Sequence changes in a minibinder against a Campylobacter SMEK domain-containing protein

The target is a SMEK domain-containing protein from Campylobacter, possibly a single domain of it.

Target sequence: MIRKEIIDSITKSIAILKYEIEHKQSLSDYSLNIYSENLYRDMLNVIYGYDLENANADNKNAEYIDLVDDKNKIFIQITSTKTKAKIDNTLKILETKPDFKIKILYLLDKPSPRDSSFDEWKNKYGIDVEKCLIDTKDLLKDINNLGQTKLGEIYSFFDTKILKTYTTEM

Starting binder sequence: NEFERIRKLLEEMLKEVQKMLEELEKEGGSPENEEQIEQAEVRISMIEFLMALNEILEKNEEEEEKKKQ

A model of the two together, with the target as the first chain:
Amino acid sequence: MIRKEIIDSITKSIAILKYEIEHKQSLSDYSLNIYSENLYRDMLNVIYGYDLENANADNKNAEYIDLVDDKNKIFIQITSTKTKAKIDNTLKILETKPDFKIKILYLLDKPSPRDSSFDEWKNKYGIDVEKCLIDTKDLLKDINNLGQTKLGEIYSFFDTKILKTYTTEM
Amino acid sequence: NEFERIRKLLEEMLKEVQKMLEELEKEGGSPENEEQIEQAEVRISMIEFLMALNEILEKNEEEEEKKKQ
Repeated sequence: MIRKEIIDSITKSIAILKYEIEHKQSLSDYSLNIYSENLYRDMLNVIYGYDLENANADNKNAEYIDLVDDKNKIFIQITSTKTKAKIDNTLKILETKPDFKIKILYLLDKPSPRDSSFDEWKNKYGIDVEKCLIDTKDLLKDINNLGQTKLGEIYSFFDTKILKTYTTEM
Repeated sequence: NEFERIRKLLEEMLKEVQKMLEELEKEGGSPENEEQIEQAEVRISMIEFLMALNEILEKNEEEEEKKKQ
């Protein structure tokens, strides 16, 4: 089940990126949100054992993607916006859902907030925000540290579906 | 080797998006161009993530082959 979702997500991301590049189309926000949503959601679920689902599917032009695992009380926002104000707004969810663990996955390099910002967030929410900020480099470190069984699962999906789709698709 | 085929395809895609980014940066000026520049940068980041994942998977396969010997 998760295996099929990962394969479908990666295949769609690569195929559409290739199509857009070949036709010089579409750096549109809508296309990007669809592909980053599927790829990183599936990777986060495999890497960390989460059951994340998309929470803002109706907002096709959003600068961010909200992923929620209600069972494990996990909220992850995927974004390219690096500002302190964005972090402030994301953390406001703790005012209504204080039992959730928050992460922000940056599609570009994650920001380096000032020490005073971390002090502010710790005083207000009681959390270490530095541990909440992740980027794709952090994901790759965690993937690289996965046991061989889990890497074999990722490889089997990547090799069987992506390679064959990629070599035969127009 | 399948990992090499994916690497070459991803490198080709990366070159094309980098070229698009360079052309957008030369035109400059408009809010629409600035948004397209960011979208190109995000696509570059996604391609680089897939390239790095491909390398991790390749190294893991090589280590598994050595253990069978």

All structures and changes in binding described here are computed predictions, not laboratory measurements.

The starting binder is the first reference, and the first design changes it by V42A. V42, in the binder's second helix, rests against target L32, L107 and L108. The change is predicted to render the binder far less potent, and the complex can no longer be modelled reliably. Alanine lacks valine's two methyl branches and probably leaves a gap among these leucines. The change is dropped.

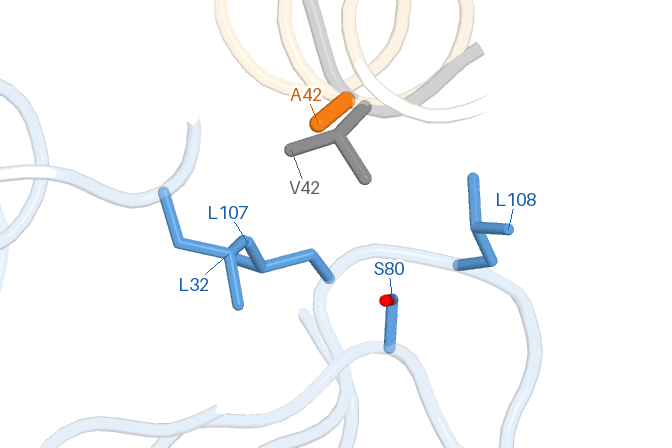
V42A beside target L32, S80, L107 and L108, with the old side chain gray, the new one orange and target residues blue. Throughout, dashed lines are the polar contacts of just the one model drawn; the text counts only contacts that most of the models share.

E41S alters the neighbouring binder residue, which only grazes target L108. Compared with the reference, the variant's predicted binding is worse. Serine grazes L108 too, while binder V42 loses contact with target L32. These small differences do not clearly explain the result, and E41 stays.

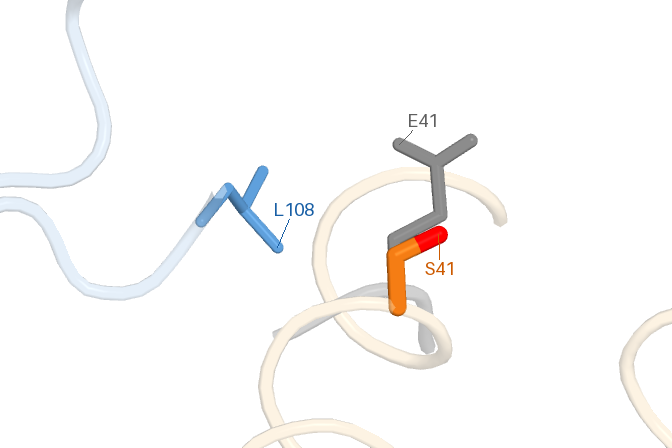
E41S beside target L108.

The next design combines E35T, S45F, L53V and E61R. Binder E35 lies near the like-charged target D29, S45 hydrogen-bonds to the backbone of L107, L53 contacts I143, and E61 has no regular partner. The binder is now expected to bind far less readily, and its placement is uncertain. Phenylalanine cannot make the serine's hydrogen bond and valine has less reach than leucine, but no change can be blamed individually. None is kept.

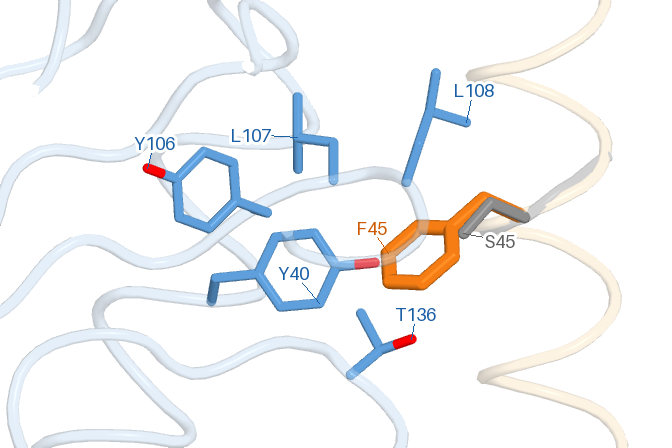
S45F, laid onto the reference pose, with target Y40, Y106, L107, L108 and T136.

M13F, L24V, L50K and E61I are made together. Binder M13, in the first helix, lies against target L17, K18 and I21. L24 brushes target L27, L50 brushes I14 and L39, and E61 is free. The set renders the binder far less potent in the prediction, with no dependable binding mode. A rigid ring at 13 may fit poorly, or a charge at 50 may be unwelcome beside nonpolar residues. The reference stands.

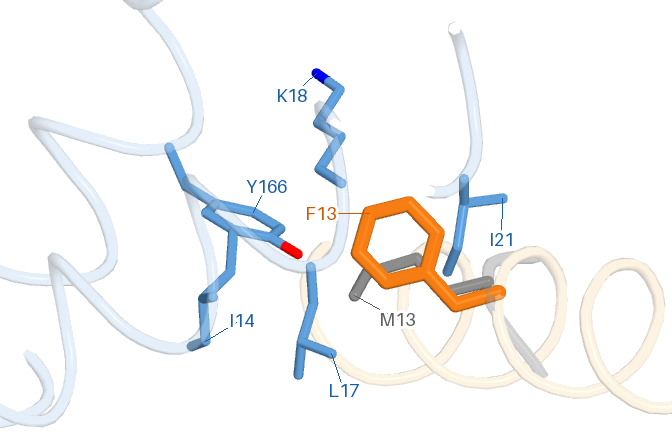
M13F, laid onto the reference pose, with target I14, L17, K18, I21 and Y166.

Another design carries E2K, I6F, E61A and E64Q. Of the four original residues, only E64 keeps any contact with the target, a faint one at Q148. Against the reference, modelled binding is judged better. K2 forms a salt bridge with target D159 and touches L163, F6 settles against F158, I162, L163 and Y166, and Q64 hydrogen-bonds to Q148. A61 makes no lasting contact. Binder F3 and R5 also engage target L163 and T167, respectively, although V42 loses L32. The gain plausibly comes from recruiting the start of the first helix, with opposite charges paired and a ring covering a hydrophobic patch. All four changes enter the new reference.

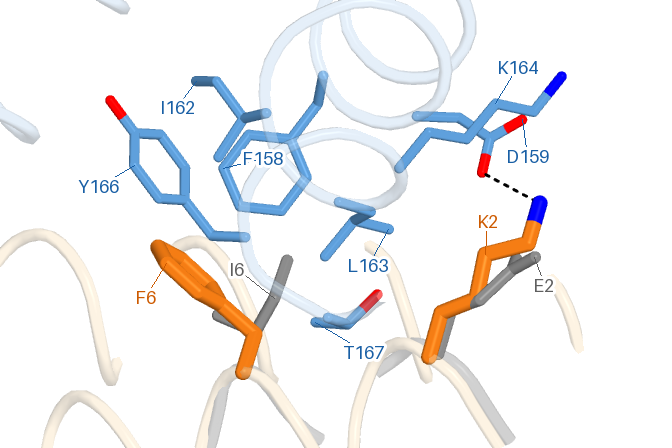
I6F and E2K with target F158, D159, I162, L163, Y166 and T167.

F6V, S45L, F49Y and L57G follow. Binder F6 covers the patch just described, and S45 bonds to the target L107 backbone. F49 sits among target Y40, M43, L139, L140 and I143, and L57 meets I154, Y155 and F158. With these changes the binder is predicted to bind far less readily and has no well-defined position. Shrinking two hydrophobic residues, removing a hydrogen bond and putting a hydroxyl in a largely nonpolar site could each contribute. All are discarded.

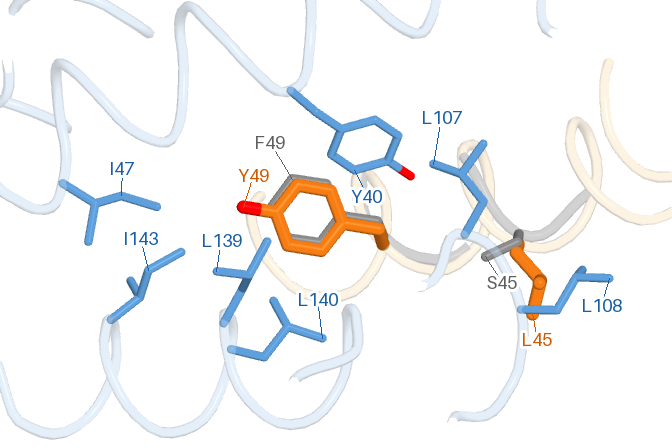
F49Y and S45L, laid onto the reference pose, with target Y40, L107, L108, L139, L140 and I143.

M46F replaces a second-helix methionine that in this reference contacts target L17, S36 and L39. It leaves the binder neither more nor less potent in the prediction. The ring keeps those partners and adds S13. Binder E35 and R43 gain hydrogen bonds to target Y30 and the D29 backbone, while L9 loses K18. The site appears to accept either hydrophobic side chain here, so more contacts need not mean stronger predicted binding. M46 is retained.

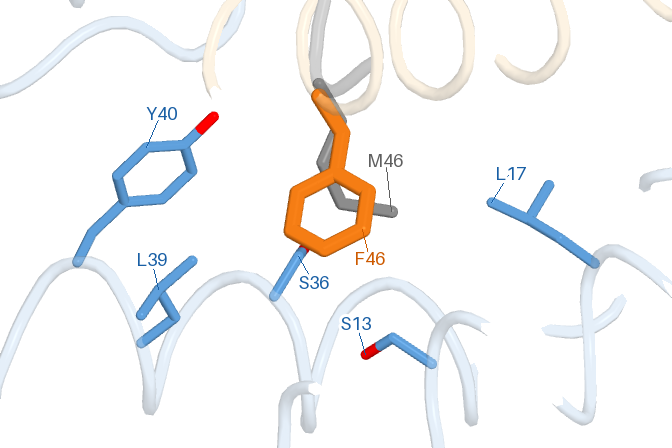
M46F with target S13, L17, S36, L39 and Y40.

The next changes are F6Y, E16D, L24R and I56V. Binder F6 occupies the patch around target I162, E16 touches I21 and pairs with K24, L24 skims L27, and I56 contacts I143 and N144. The variant's computed binding is far worse than the reference's. Y6 hydrogen-bonds to target D159 and keeps F158 but leaves I162, L163 and Y166, and binder K2 and F3 also lose L163. D16 and R24 make no lasting contact, and V56 keeps only N144. New contacts from binder L50 and L53 evidently do not compensate. The hydroxyl may draw the ring off its patch, though the shorter side chains at 16 and 56 could matter as much. The reference is unchanged.

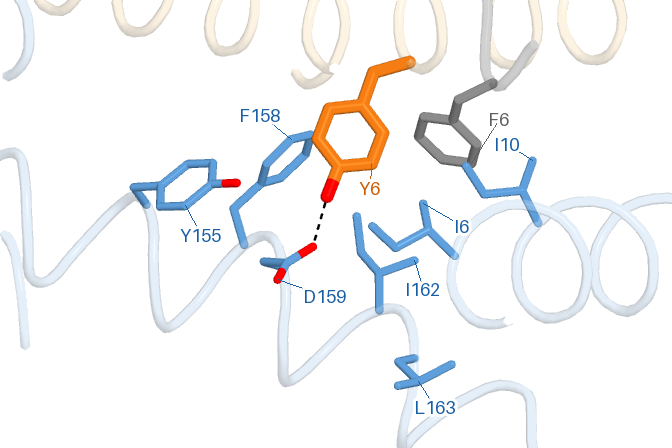
F6Y with target Y155, F158, D159, I162 and L163.

N60Y lies late in the binder's second helix, where the asparagine hydrogen-bonds to target Q148 and touches L151. The binder is now predicted to bind more readily. Tyrosine gives up the hydrogen bond but spreads across L151, G152 and Y155. Glycine's lack of a side chain leaves room on the target helix, and covering that surface with a flat ring is probably worth more than an exposed polar bond. This design becomes the reference.

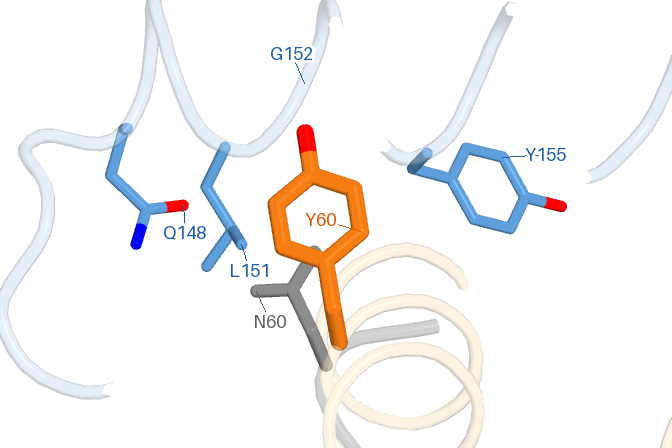
N60Y with target Q148, L151, G152 and Y155.

L57N alters the binder one helical turn earlier, where leucine nestles against target I154, Y155 and F158. It is predicted to render the binder far less potent, and no convincing complex emerges. Asparagine is close to leucine in size, so the likely problem is a polar amide in a hydrophobic site with few hydrogen-bond partners. L57 stays.

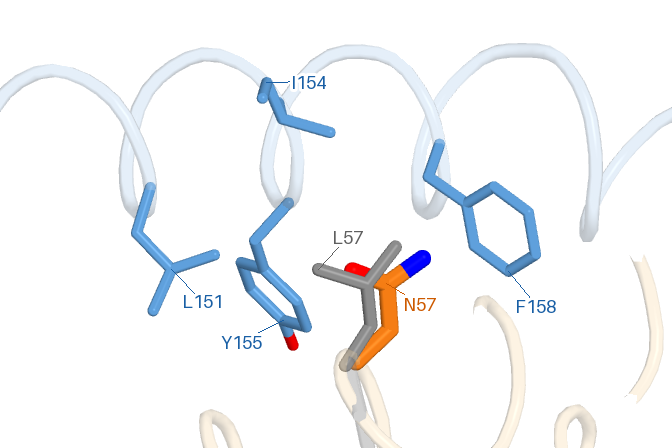
L57N, laid onto the reference pose, with target L151, I154, Y155 and F158.

K2E, F6Y and Y60H are combined next. Binder K2 pairs with target D159 and touches L163, F6 covers the adjoining patch, and Y60 lies over L151, G152 and Y155. Relative to the reference, predicted binding is far worse, and the binder's placement is unresolved. Glutamate would repel D159, and both replacement rings are more polar. F6Y has now appeared in two unfavorable designs, but never alone. The changes are not kept.

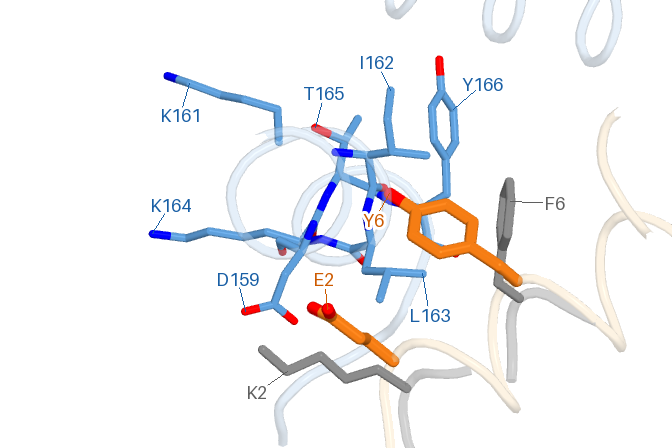
F6Y and K2E, laid onto the reference pose, with target D159, I162, L163 and Y166.

The following design has F3R, M20Q, Q39I and V42Y. Binder F3 contacts target Y155, F158 and L163. M20 and Q39 both touch L27, Q39 also hydrogen-bonds to N33, and V42 meets L107 and L108. The modelled binder now binds less readily. R3 gains a salt bridge to target D159 and a hydrogen bond to Y155 but loses F158. Q20 bonds to the I21 backbone, I39 only skims Y30 and S31, and Y42 keeps both leucines while adding S31, L32 and a hydrogen bond to S80. Binder residues 20, 39 and 43 all lose target L27, so the new polar bonds may not repay the lost hydrophobic contact. The reference holds.

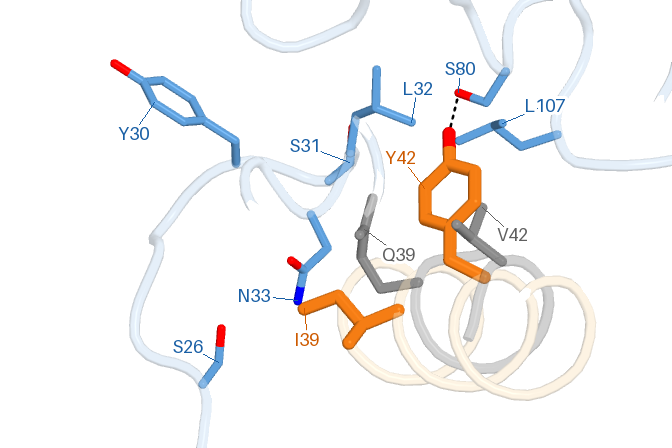
V42Y and Q39I with target Y30, S31, L32, N33, S80 and L107.

M20Y, Q39T, L50F and I56H again alter the two binder residues beside target L27, along with L50, which touches I14, and I56, which touches I143 and N144. Together they render the binder far less potent by prediction. The binder shifts, with Y20 and T39 out of regular contact, H56 keeping only N144, and M13 losing K18 and I21. F50 reaches target I34, L39, Y40 and I162, perhaps displacing the helices in doing so, although its effect is not isolated. The set is dropped.

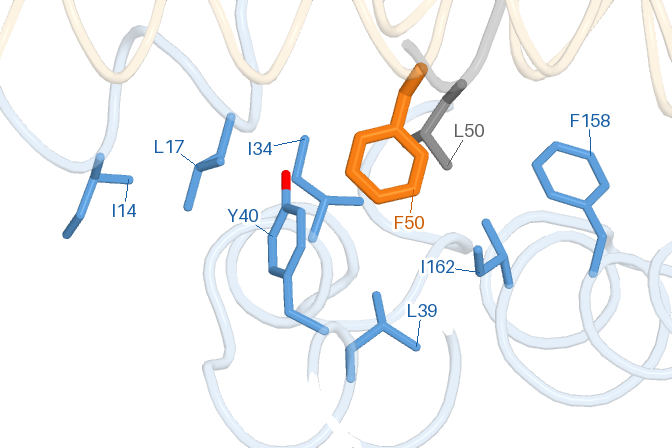
L50F with target I14, I34, L39, Y40 and I162.

Q39N, S45N and A52G all fall in the binder's second helix. Q39 touches target L27 and bonds to N33, S45 bonds to the L107 backbone, and A52 rests on L140. The variant is judged better than the reference in predicted binding. N39 hydrogen-bonds to the L27 backbone and contacts L27 and L32. N45 keeps the L107 bond and adds one to T136. G52 scarcely reaches L140, which binder I56 now contacts. The amides may suit the spacing of these polar partners, and glycine may let the helix approach more closely, but the credit cannot be divided. All three pass into the new reference.

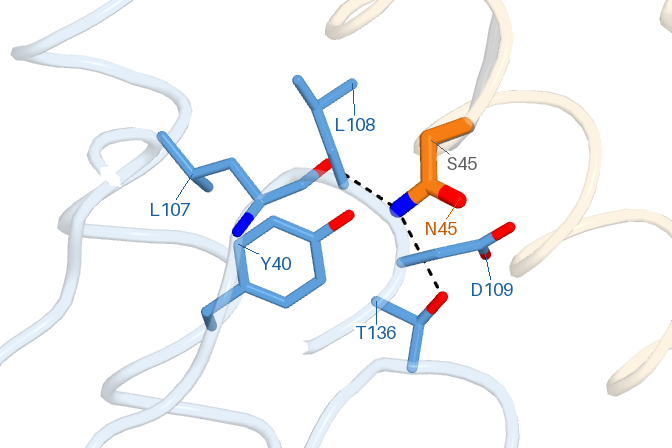
S45N with target Y40, L107, L108 and T136.

F49M changes the binder residue enclosed by target Y40, M43, T136, L139, L140 and I143. The binder is now expected to bind less readily. Methionine keeps the first three and L140 but loses L139 and I143, and the contacts of nearby binder M46 rearrange. A slim, flexible chain probably fills this pocket less completely than a ring. F49 is retained.

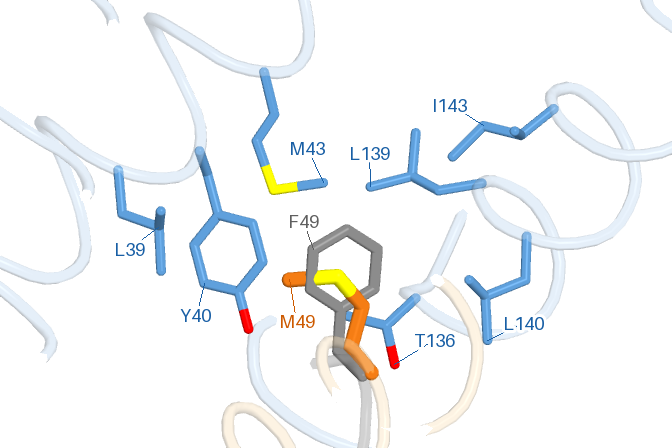
F49M with target Y40, M43, T136, L139, L140 and I143.

Another design joins G29S, M46F and L50M. Binder G29 is in the loop between the helices and has no regular target contact, M46 now lies against target Y35, S36 and Y40, and L50 touches I14. The changes are predicted to render the binder far less potent, leaving no trustworthy model of the complex. M46F alone was neutral in an earlier reference, so the cause may be a loop that needs glycine's flexibility, the methionine at 50, or a ring that no longer fits its surroundings. None is adopted.

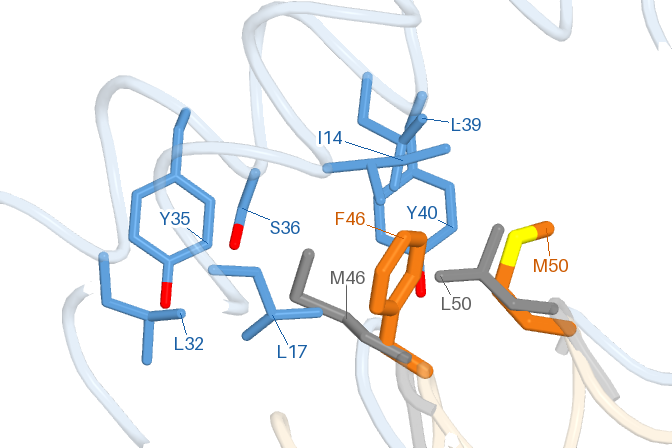
M46F and L50M, laid onto the reference pose, with target I14, L17, Y35, S36, L39 and Y40.

M46L, F49P and Y60E replace the binder residues against target Y35 and S36, in the pocket by M43, and over G152, respectively. Compared with the reference, computed binding is far worse. The binder adopts a different pose, with L46 at target S13 and L17, P49 at S9 and I10, and E60 at K150. Proline disrupts helices, and removing both aromatic rings probably leaves too little to hold the original site. The reference remains.

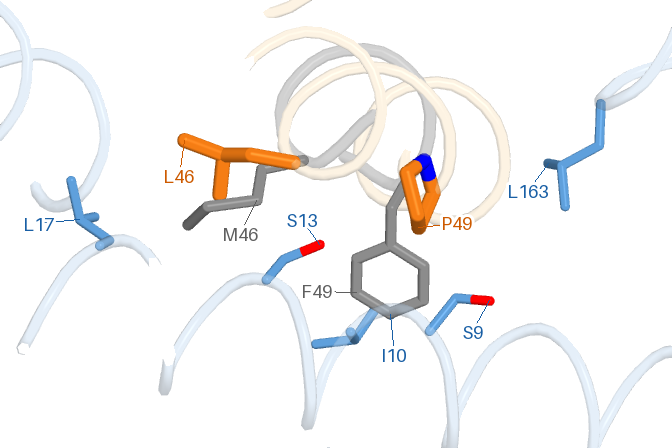
F49P and M46L, with the old binder laid onto the new pose, near target S9, I10, S13 and L17.

L53W enlarges a binder residue lying between target I143 and F158. The binder is now predicted to bind far less readily and cannot be placed with confidence. Tryptophan is probably too bulky for this space. Valine here also belonged to an unfavorable design, though with other changes. L53 is kept.

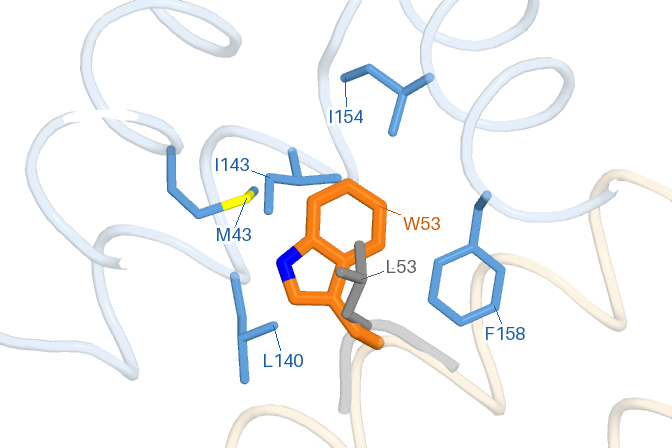
L53W, laid onto the reference pose, with target M43, L140, I143, I154 and F158.

R5Y, G52V and I56T are made together. Binder R5 touches target T167, bonds to its backbone and forms a salt bridge with E169. G52 lightly meets L140, and I56 contacts L140, I143 and N144. The set renders the binder far less potent in the model. Y5 lies against Y166 and T167 without either polar interaction, V52 rests on L140, and T56 merely grazes I143. Binder F49 loses I143, and M46 loses S36 and Y40. Valine may prop the helix away while the other changes remove useful contacts. These changes are discarded.

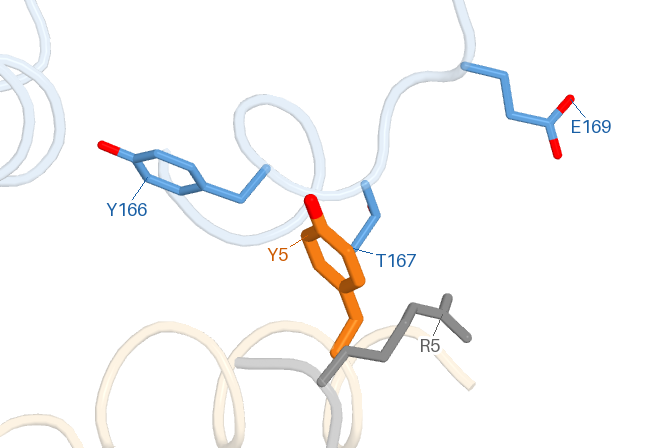
R5Y with target Y166, T167 and E169.

The best design overall is the reference obtained with Q39N, S45N and A52G, which also carries E2K, I6F, N60Y, E61A and E64Q. Its predicted binding is far better than that of the starting binder, and its interface is modelled with confidence.

Final binder sequence: NKFERFRKLLEEMLKEVQKMLEELEKEGGSPENEEQIENAEVRINMIEFLMGLNEILEKYAEEQEKKKQ

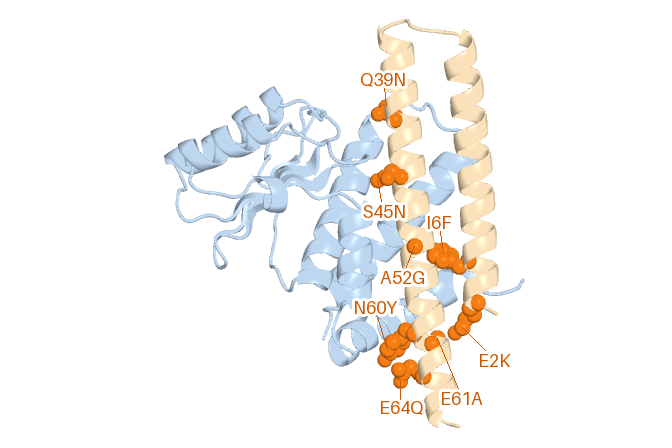
The final complex, with the target pale blue, the binder pale orange and side chains that differ from the start as orange spheres.

The predictions favor a run of closely fitted hydrophobic side chains along the binder's second helix. Single changes support valine at 42 against target L107 and L108, phenylalanine at 49 in the pocket by M43, L139 and I143, leucine at 53 and 57 beside F158, and tyrosine at 60 over G152. They also favor glutamate over serine at 41, for unclear reasons. Position 46 accepted methionine or phenylalanine in one setting.

With less certainty, since the changes came in groups, the predictions favor lysine at 2 and arginine at 5 facing target D159 and E169, and phenylalanine at 6 on the patch around I162 and L163. The same holds for asparagines at 39 and 45 that bond to the target backbone, little bulk at 52, isoleucine at 56, and continued contact with target L27. They argue against shrinking the side chains at 42 and 49, oversizing 53, putting polar groups in hydrophobic sites such as that of 57, and trading well-fitted nonpolar contacts for additional hydrogen bonds.